Biochemist: The starting design is a 63-residue minibinder against a sigma-70 family RNA polymerase sigma factor from Bacteroidia.

Target: MKSNKNEFLKLLTAYQGIIHKVNRIYFRSEADREDNFQETVYQLWRSFPALQNKEKPASWIYTVAINTSISKVRKDSRIEFRDSPPDGEPVDPWEQQEQDENWQRLVNALQKLNEIDKSIMLLYMEDYSYEEIAGIVGISSSAVGVKIHRLKGQLQKQFKK

Starting binder: MKEKILKESKEWLKKYLNPENEGFGKRAVRVVARMEGVKLPREEVIELAEIVVEEVKKEKAEQ

A model of the two together, with the target as the first chain:
């Protein structure tokens, strides 16, 4: 399949919500989210010719967005001194729509986790296997299992599941 | 390169995005530029986005 800018942009338009979802979890500042969005798109574009199942691109987009985000966090090395509070954190009344409210609660809980734990729980909630998660975040499948067990307990306490 | 970015941003904005939202113009310019391997300065993005949005709105009004 040849690289086709129009086809890629159509796919991006339909699925860019995944990128925004990941960005909200990893980056609190709008500037960081914009930068990571552009870089994520670049990485998606470069790998688009190799995408085999264009009808189900969601896992591919999650994988690229998460890997790009982790790379940015690690490359910055200064993330532990984040000076920017959430500047785009929505508190708008229209966010009380059921899906928007549930998503915001999840984002708030995930933002409290470190970078690896964020990825693990996001992917787990999207039904990735322990082995798939391990490959994406770069740790063993058994370590993923241990972390998921602990993180589920932590999140259940916060959510009153 | 600038003309290519303008042309492709305009096409994407017309076909798949909402040209009435000025934020989508900036996004279109940034994305198309990045796909060409270029990161544009913020001020240039604003300038090009205004051109793209105005051109798309003009073409819509003529049709």
């Amino acid at each position: 399949m040849k690289s086709n800018k129009n086809e890629f942009l159509k796919l991006l338009t339909a699925y860019q919500g995944i990128i925004h979802k990941v960005n909200r979890i990893y980056f609190r500042s709008e500037a960081d989210r914009e930068d990571n969005f552009q870089e994520t798109v670049y990485q998606l574009w470069r790998s688009f010719p190799a995408l085999q199942n264009k009808e189900k691109p969601a896992s591919w987009i999650y994988t690229v967005a998460i890997n790009t985000s982790i790379s940015k966090v690690r490359k910055d090395s200064r993330i532990e001194f984040r000076d920017s509070p959430p500047d785009g954190e929505p508190v708008d009344p229209w966010e009380q729509q059921e899906q928007d409210e549930n998503w915001q609660r999840l984002v708030n809980a995930l933002q409290k986790l470190n970078e690896i734990d964020k990825s693990i729980m996001l992917l787990y909630m999207e039904d990735y296997s322990y082995e798939e998660i391990a490959g994406i975040v770069g740790i063993s499948s058994s370590a993923v299992g241990v972390k998921i067990h602990r993180l589920k307990g932590q999140l259940q306490k916060q959510f009153k599941k | 390169m600038k003309e290519k970015i303008l042309k492709e941003s305009k096409e994407w904005l017309k076909k798949y995005l909402n040209p009435e939202n000025e934020g989508f113009g900036k996004r279109a310019v940034r994305v198309v530029a990045r796909m060409e391997g270029v990161k544009l300065p913020r001020e240039e993005v604003i300038e090009l986005a205004e051109i793209v949005v105005e051109e798309v709105k003009k073409e819509k009004a003529e049709q």

How does it sit?

Structural biologist: All the structures and binding effects here are computed predictions, not laboratory measurements. The binder's first helix lies against target Lys5, Leu9, Lys10, Leu12 and Thr13. Its second helix covers target Phe37, Gln38, Val41, Tyr42 and Trp45, with salt bridges nearby. Each mutant is compared with its parent, the best design so far.

Biochemist: What do Glu8→Lys, Met35→Ala and Lys39→Tyr do together?

Structural biologist: Binder Glu8 and Lys39 form salt bridges with target Lys5 and Asp35 respectively, while binder Met35 nestles among target Lys5, Phe8, Leu9 and Trp45. The mutant scores below the parent and has no reliable placement. Lost charge pairs or lost hydrophobic packing could each be responsible.

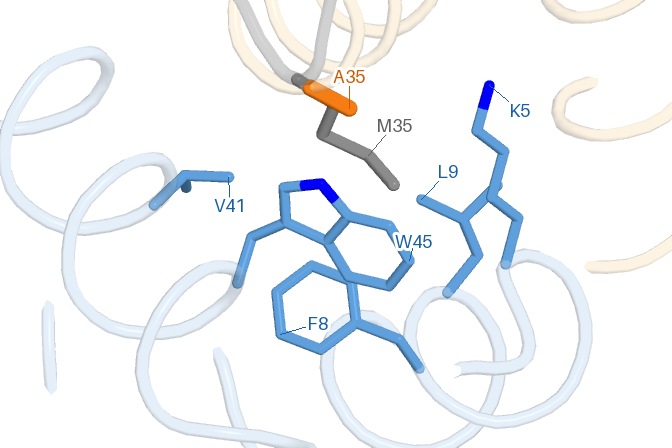
Met35→Ala is overlaid on the parent's pose, with the old side chain gray, the new one orange, and target residues including Phe8, Leu9 and Trp45 blue. Dashes in these pictures mark polar contacts in a single prediction; the text counts only contacts that most of the models share.

Biochemist: And Arg27→Met?

Structural biologist: Arg27, on the binder's second helix, hydrogen-bonds to target Gln16 and His20 and rests against Phe37. Predicted binding is about unchanged, so the parent stays. Binder Met27 and Trp12 both now touch target Trp94, and this packing may offset the lost contacts.

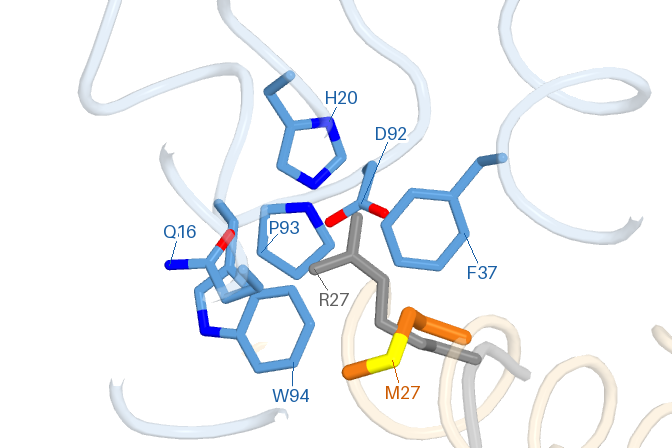
Arg27→Met is shown with target Gln16, His20, Phe37 and Trp94.

Biochemist: What about Val31→Tyr?

Structural biologist: Val31, on the same binder helix, touches target Val41. Predicted binding is weaker, and the pose is uncertain. A bulky phenol ring may not fit where the compact valine sits.

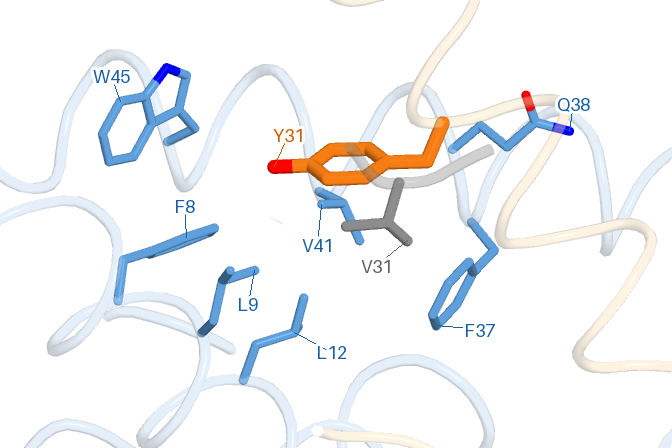
Val31→Tyr appears among target Leu12, Phe37, Val41 and Trp45.

Biochemist: How does Arg27→Leu fare with Gly37→Asp?

Structural biologist: Binder Arg27 meets target Gln16, His20 and Phe37, while Gly37, in a binder loop, grazes target Tyr42. The pair scores below the parent, with no dependable pose. Leucine cannot make arginine's hydrogen bonds, and aspartate might strain the loop, but their effects cannot be separated.

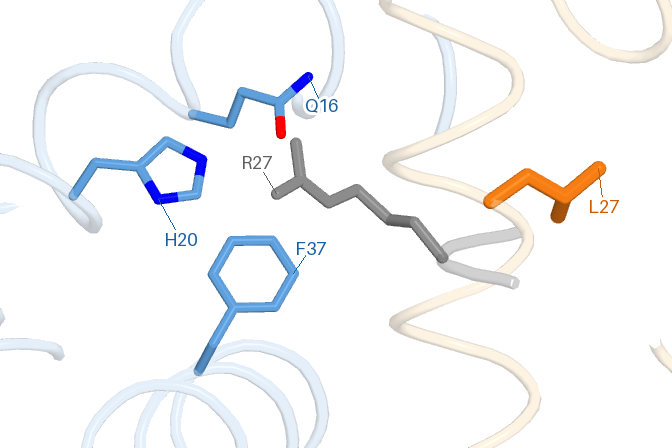
Arg27→Leu is overlaid on the parent's pose beside target Gln16, His20 and Phe37.

Biochemist: Take Glu8→Met, Arg34→Tyr and Met35→Phe.

Structural biologist: Binder Glu8 pairs with target Lys5. On the second helix, binder Arg34 pairs with target Glu39 and lies along Gln38 and Tyr42, and binder Met35 occupies the patch around target Trp45. Predicted binding weakens, and no clear arrangement emerges. The rigid rings may fit poorly, or the missing charges may matter.

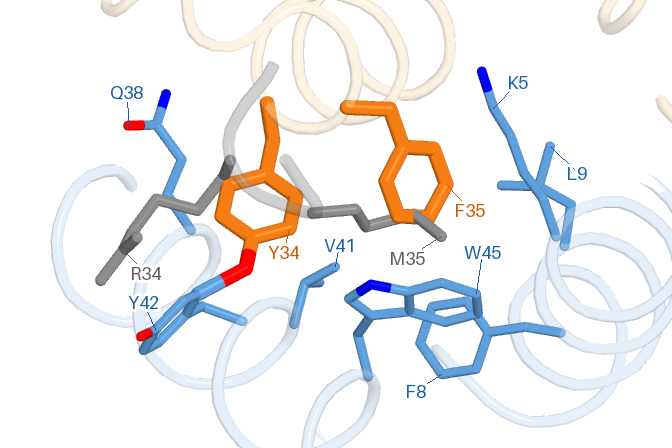
Met35→Phe and Arg34→Tyr are drawn with target Phe8, Gln38, Tyr42 and Trp45.

Biochemist: What does Arg34→Gln do alone?

Structural biologist: It removes the binder's charge opposite target Glu39, beside Gln38 and Tyr42. The mutant scores about level with the parent and is not kept. That salt bridge may be dispensable here, though the pose is too uncertain to say what glutamine touches.

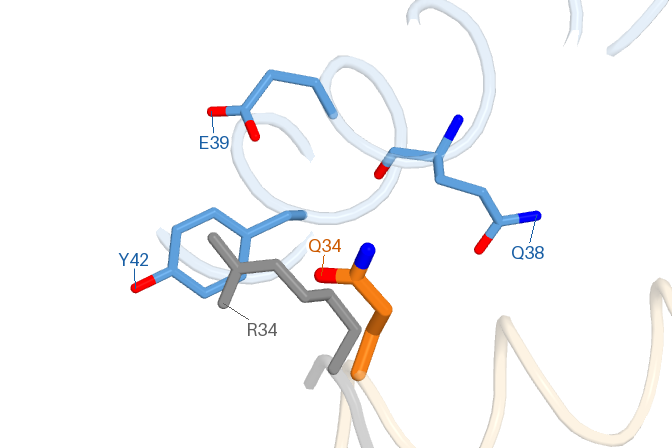
Arg34→Gln is shown beside target Gln38, Glu39 and Tyr42.

Biochemist: And Tyr16→Ser with Glu36→Lys?

Structural biologist: Tyr16, on the binder's first helix, leans on target Lys10 and Thr13, and binder Glu36 pairs with target Lys5. This mutant scores below the parent and cannot be placed with confidence. Serine offers less packing surface, and lysine could repel target Lys5; either might contribute.

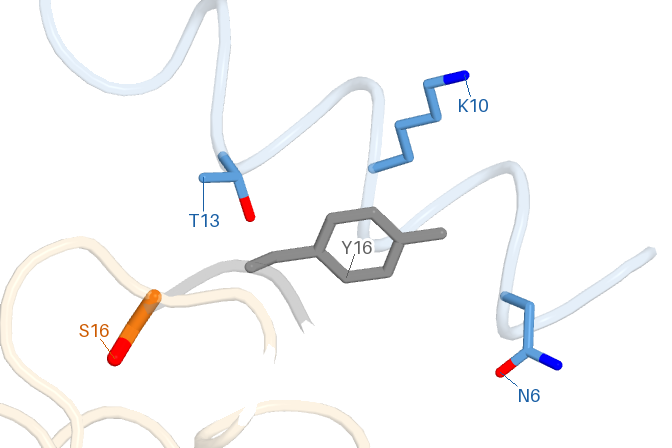
Tyr16→Ser is overlaid on the parent's pose near target Asn6, Lys10 and Thr13.

Biochemist: What happens with Glu8→Lys and Glu36→Asp?

Structural biologist: Both binder glutamates form salt bridges with target Lys5. Predicted binding hardly changes, and the parent remains. The new contacts are unresolved, but a negative charge at binder position 8 seems unnecessary here, perhaps because Asp36 preserves one nearby.

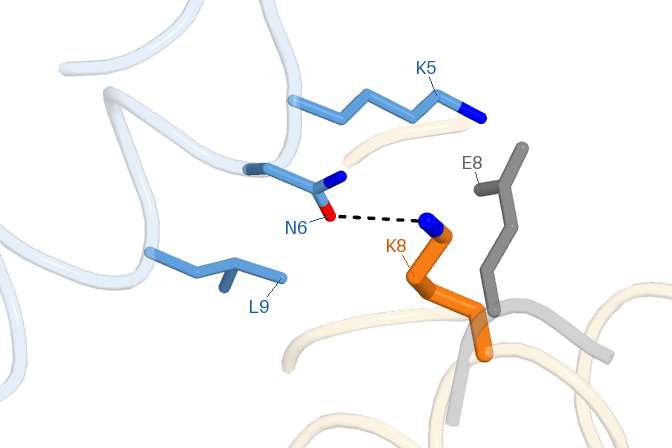
Glu8→Lys appears with target Lys5, Asn6 and Leu9.

Biochemist: How about Leu6→Ile, Arg30→Leu and Met35→Asp?

Structural biologist: Binder Leu6 has no lasting target contact, Arg30 rests against target Gln38, and binder Met35 sits by target Phe8, Leu9 and Trp45. Predicted binding is weaker, with no trustworthy pose. Burying aspartate's charge in a hydrophobic patch is a plausible cost, although the other replacements may share the blame.

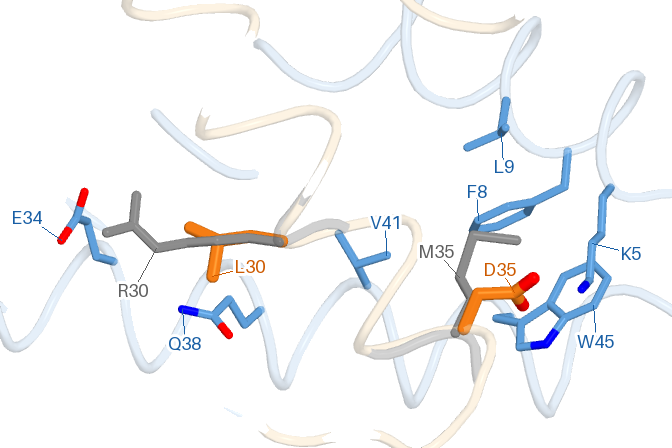
Met35→Asp and Arg30→Leu are overlaid on the parent's pose with target Phe8, Leu9, Gln38 and Trp45.

Biochemist: What about Arg27→Met with Arg30→Met?

Structural biologist: These binder arginines lie a helical turn apart, the first against target Gln16, His20 and Phe37, the second against target Gln38. The mutant scores far above the parent and takes its place.

The pose shifts. Binder Met27 touches target Gln16 and Phe37, and binder Met30 meets target Phe37, Gln38 and Trp94. Binder Lys26 gains salt bridges to target Glu30 and Glu34, and binder Val31 reaches target Leu12. Flexible, uncharged methionines probably suit this aromatic surface. Since Arg27→Met alone changes little, Arg30→Met appears decisive, though it may need its partner.

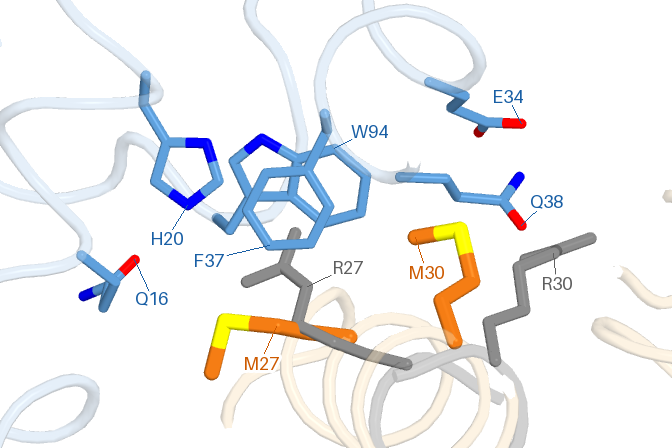
Arg27→Met and Arg30→Met are shown with target Gln16, Phe37, Gln38 and Trp94.

Biochemist: On that parent, what does Lys7→Arg do?

Structural biologist: Lys7, on the binder's first helix, makes no consistent contact with the target. Predicted binding is much the same, and the replacement is not carried forward. Arginine finds no steady partner either, which fits a conservative change outside the interface.

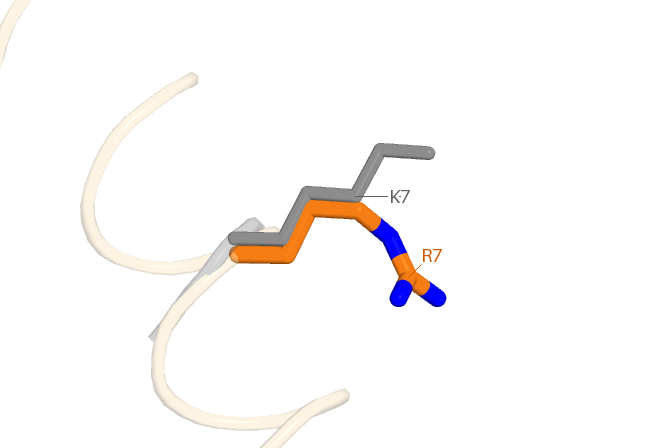
Lys7→Arg is shown with no target residue near enough to draw.

Biochemist: And Asn21→Asp, Met35→Ser and Ile46→Glu?

Structural biologist: Asn21, in a binder loop, brushes target Pro93 and Trp94. Binder Met35 still lies against target Lys5, Phe8, Leu9 and Trp45, while Ile46, on the binder's third helix, has no regular target partner. The mutant scores far below the parent, and its placement is unclear. Small, polar serine probably forfeits methionine's packing, but the added charges could also disturb the interface or fold.

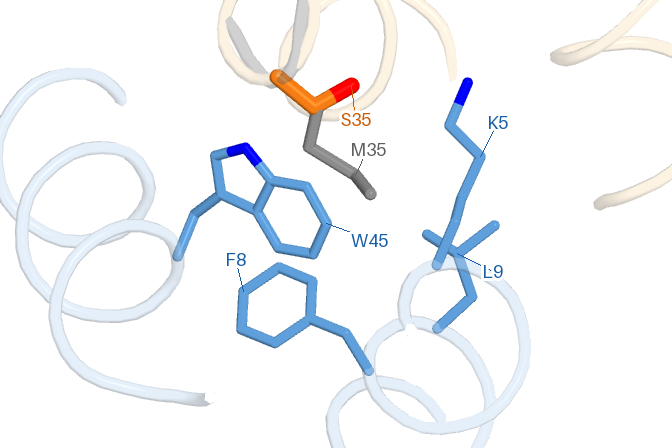
Met35→Ser is overlaid on the parent's pose among target Lys5, Phe8, Leu9 and Trp45.

Biochemist: What comes of Trp12→Tyr?

Structural biologist: Trp12, on the binder's first helix, contacts target Leu9 and Leu12 and hydrogen-bonds to Thr13. Predicted binding is much stronger, making this the new parent. Tyrosine keeps the contact with target Leu9 and the bond to Thr13 but leaves Leu12, and binder Tyr16 now reaches target Leu9 too. The smaller ring may let the helix settle better, though these modest changes do not fully explain so large a gain.

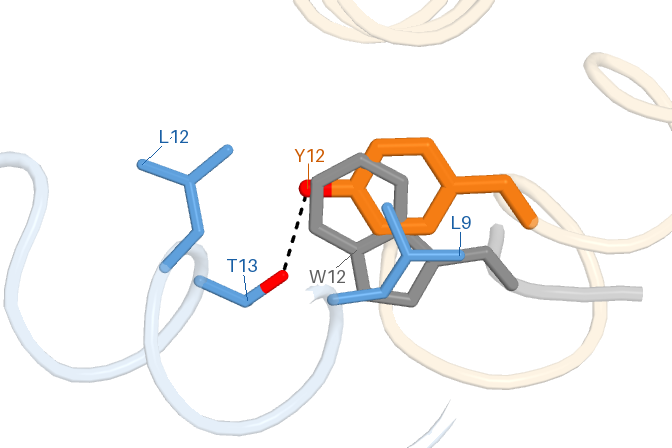
Trp12→Tyr is drawn beside target Leu9, Leu12 and Thr13.

Biochemist: How do Glu22→Pro, Gly23→Ile and Leu40→Tyr fare?

Structural biologist: At the start of the binder's second helix, Glu22 has no stable target contact and Gly23 only skims target Pro93. Leu40, in a binder loop, grazes target Gln38. The mutant scores above the parent, and all three replacements are carried forward.

Binder Ile23 now lies against target Pro93 and Trp94, while binder Pro22 and Tyr40 have no lasting target partners. Isoleucine's added hydrophobic surface is a likely reason, and proline may favor the start of a helix, but no replacement is isolated.

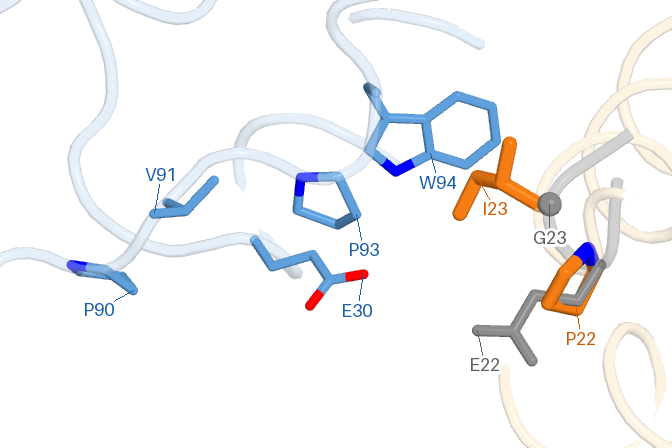
Gly23→Ile and Glu22→Pro appear with target Glu30, Pro93 and Trp94.

Biochemist: What about Leu17→Asp with Met27→Leu?

Structural biologist: Leu17, in a binder loop, touches target Thr13, and binder Met27 now spans target Gln16, Phe37 and Trp94. Predicted binding is much weaker. Asp17 loses its hold on the target, and Leu27 keeps only target Phe37. Binder Tyr16 leaves target Leu9 and Lys10, and binder Ile23 leaves target Trp94.

A new hydrogen bond from binder Tyr16 to target Gln16 and contact between binder Met30 and target Glu34 apparently cannot compensate. Either aspartate's charge or leucine's shorter, branched shape could loosen the packing.

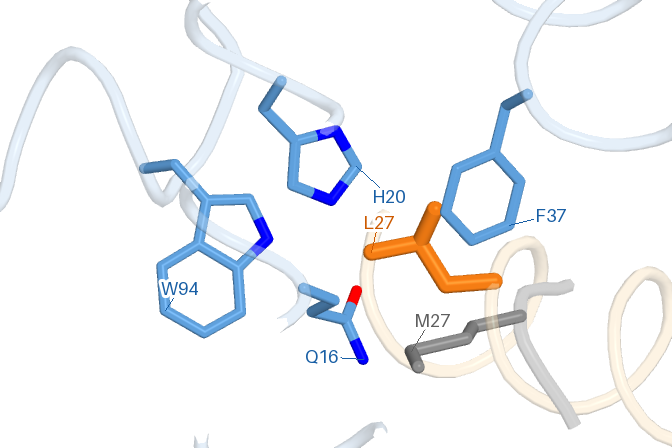
Met27→Leu is shown with target Gln16, His20, Phe37 and Trp94.

Biochemist: And Tyr12→Arg with Ile23→Tyr?

Structural biologist: Binder Tyr12 engages target Leu9 and Thr13, and binder Ile23 covers target Pro93 and Trp94. This pair scores far below the parent. Arg12 keeps both partners and adds a hydrogen bond to the backbone of target Leu9, but binder Tyr23 retains only target Pro93.

Binder Phe24, Met27 and Met30 gain contacts with target Trp94, His20 and Glu34 respectively, yet binder Tyr16 loses its packing against target Leu9, Lys10 and Thr13. That loss may outweigh the gains, whichever replacement causes it.

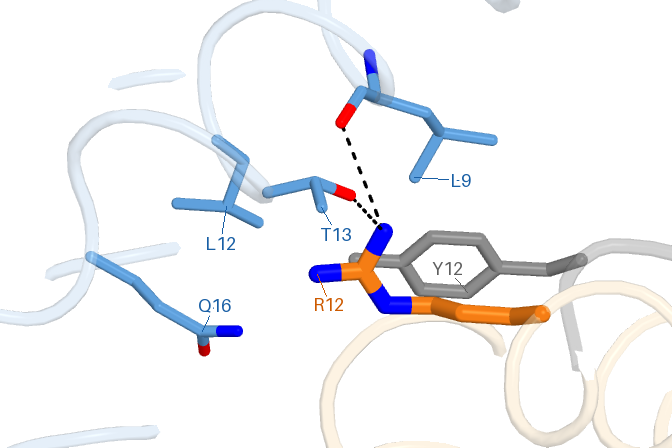
Tyr12→Arg is drawn with target Leu9, Leu12, Thr13 and Gln16.

Biochemist: What do Met30→Arg, Arg34→Lys and Ile51→Val do?

Structural biologist: Binder Met30 sits against target Phe37, Gln38 and Trp94, and binder Arg34 engages target Gln38, Glu39 and Tyr42. Ile51, on the binder's third helix, has no persistent target contact. Predicted binding is far weaker, without a reliable pose. Returning a charge to the aromatic patch is the likeliest cause, given the earlier gain with Met30, but the other replacements may contribute.

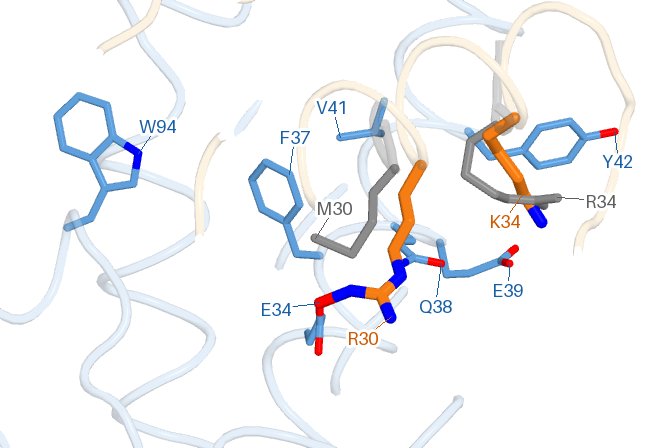
Met30→Arg and Arg34→Lys appear with target Phe37, Gln38, Glu39, Tyr42 and Trp94.

Biochemist: Which design is best overall?

Structural biologist: The one carrying Trp12→Tyr, Glu22→Pro, Gly23→Ile, Arg27→Met, Arg30→Met and Leu40→Tyr. It scores far above the start, and its interface is predicted with confidence.

Final binder: MKEKILKESKEYLKKYLNPENPIFGKMAVMVVARMEGVKYPREEVIELAEIVVEEVKKEKAEQ

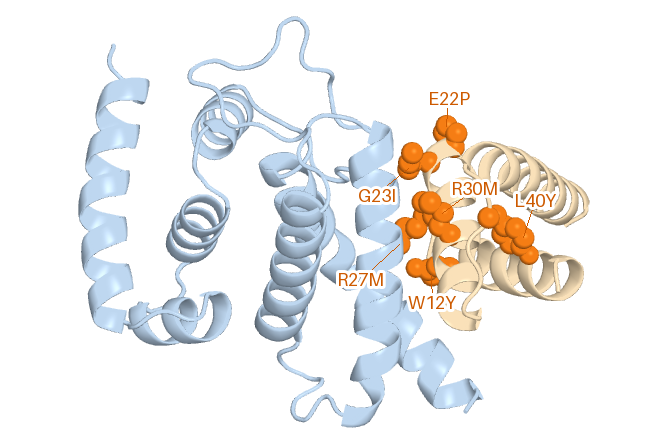
The whole final complex is shown with the target pale blue, the binder pale orange, and side chains that differ from the start as orange spheres.

Biochemist: So what does this target want from a binder?

Structural biologist: The predictions favor a hydrophobic face on the binder's second helix. That means isoleucine at 23 against target Pro93 and Trp94, flexible methionines at 27 and 30 against target Phe37 and Trp94, compact valine at 31 against target Val41, and methionine at 35 among target Phe8, Leu9 and Trp45. Every mutant replacing binder Met35 scores below its parent, though each carries other changes.

Along the first helix and the following loop, they favor binder Tyr12, Tyr16 and Leu17 over the patch around target Leu9 and Thr13, with tyrosine clearly preferred to tryptophan at 12. Around this core, binder Lys26 and Arg42 pair with target Glu30 and Glu34, and binder Lys39 with target Asp35. The salt bridges from binder Glu8 and Arg34 seem more negotiable, at least in the starting design.

The predictions disfavor tyrosine at binder position 31. Less certainly, because the evidence comes from combined replacements, they also argue against arginine at 12 or 30, serine at 16, aspartate at 17, tyrosine at 23, leucine at 27, and small, charged or aromatic substitutes at 35.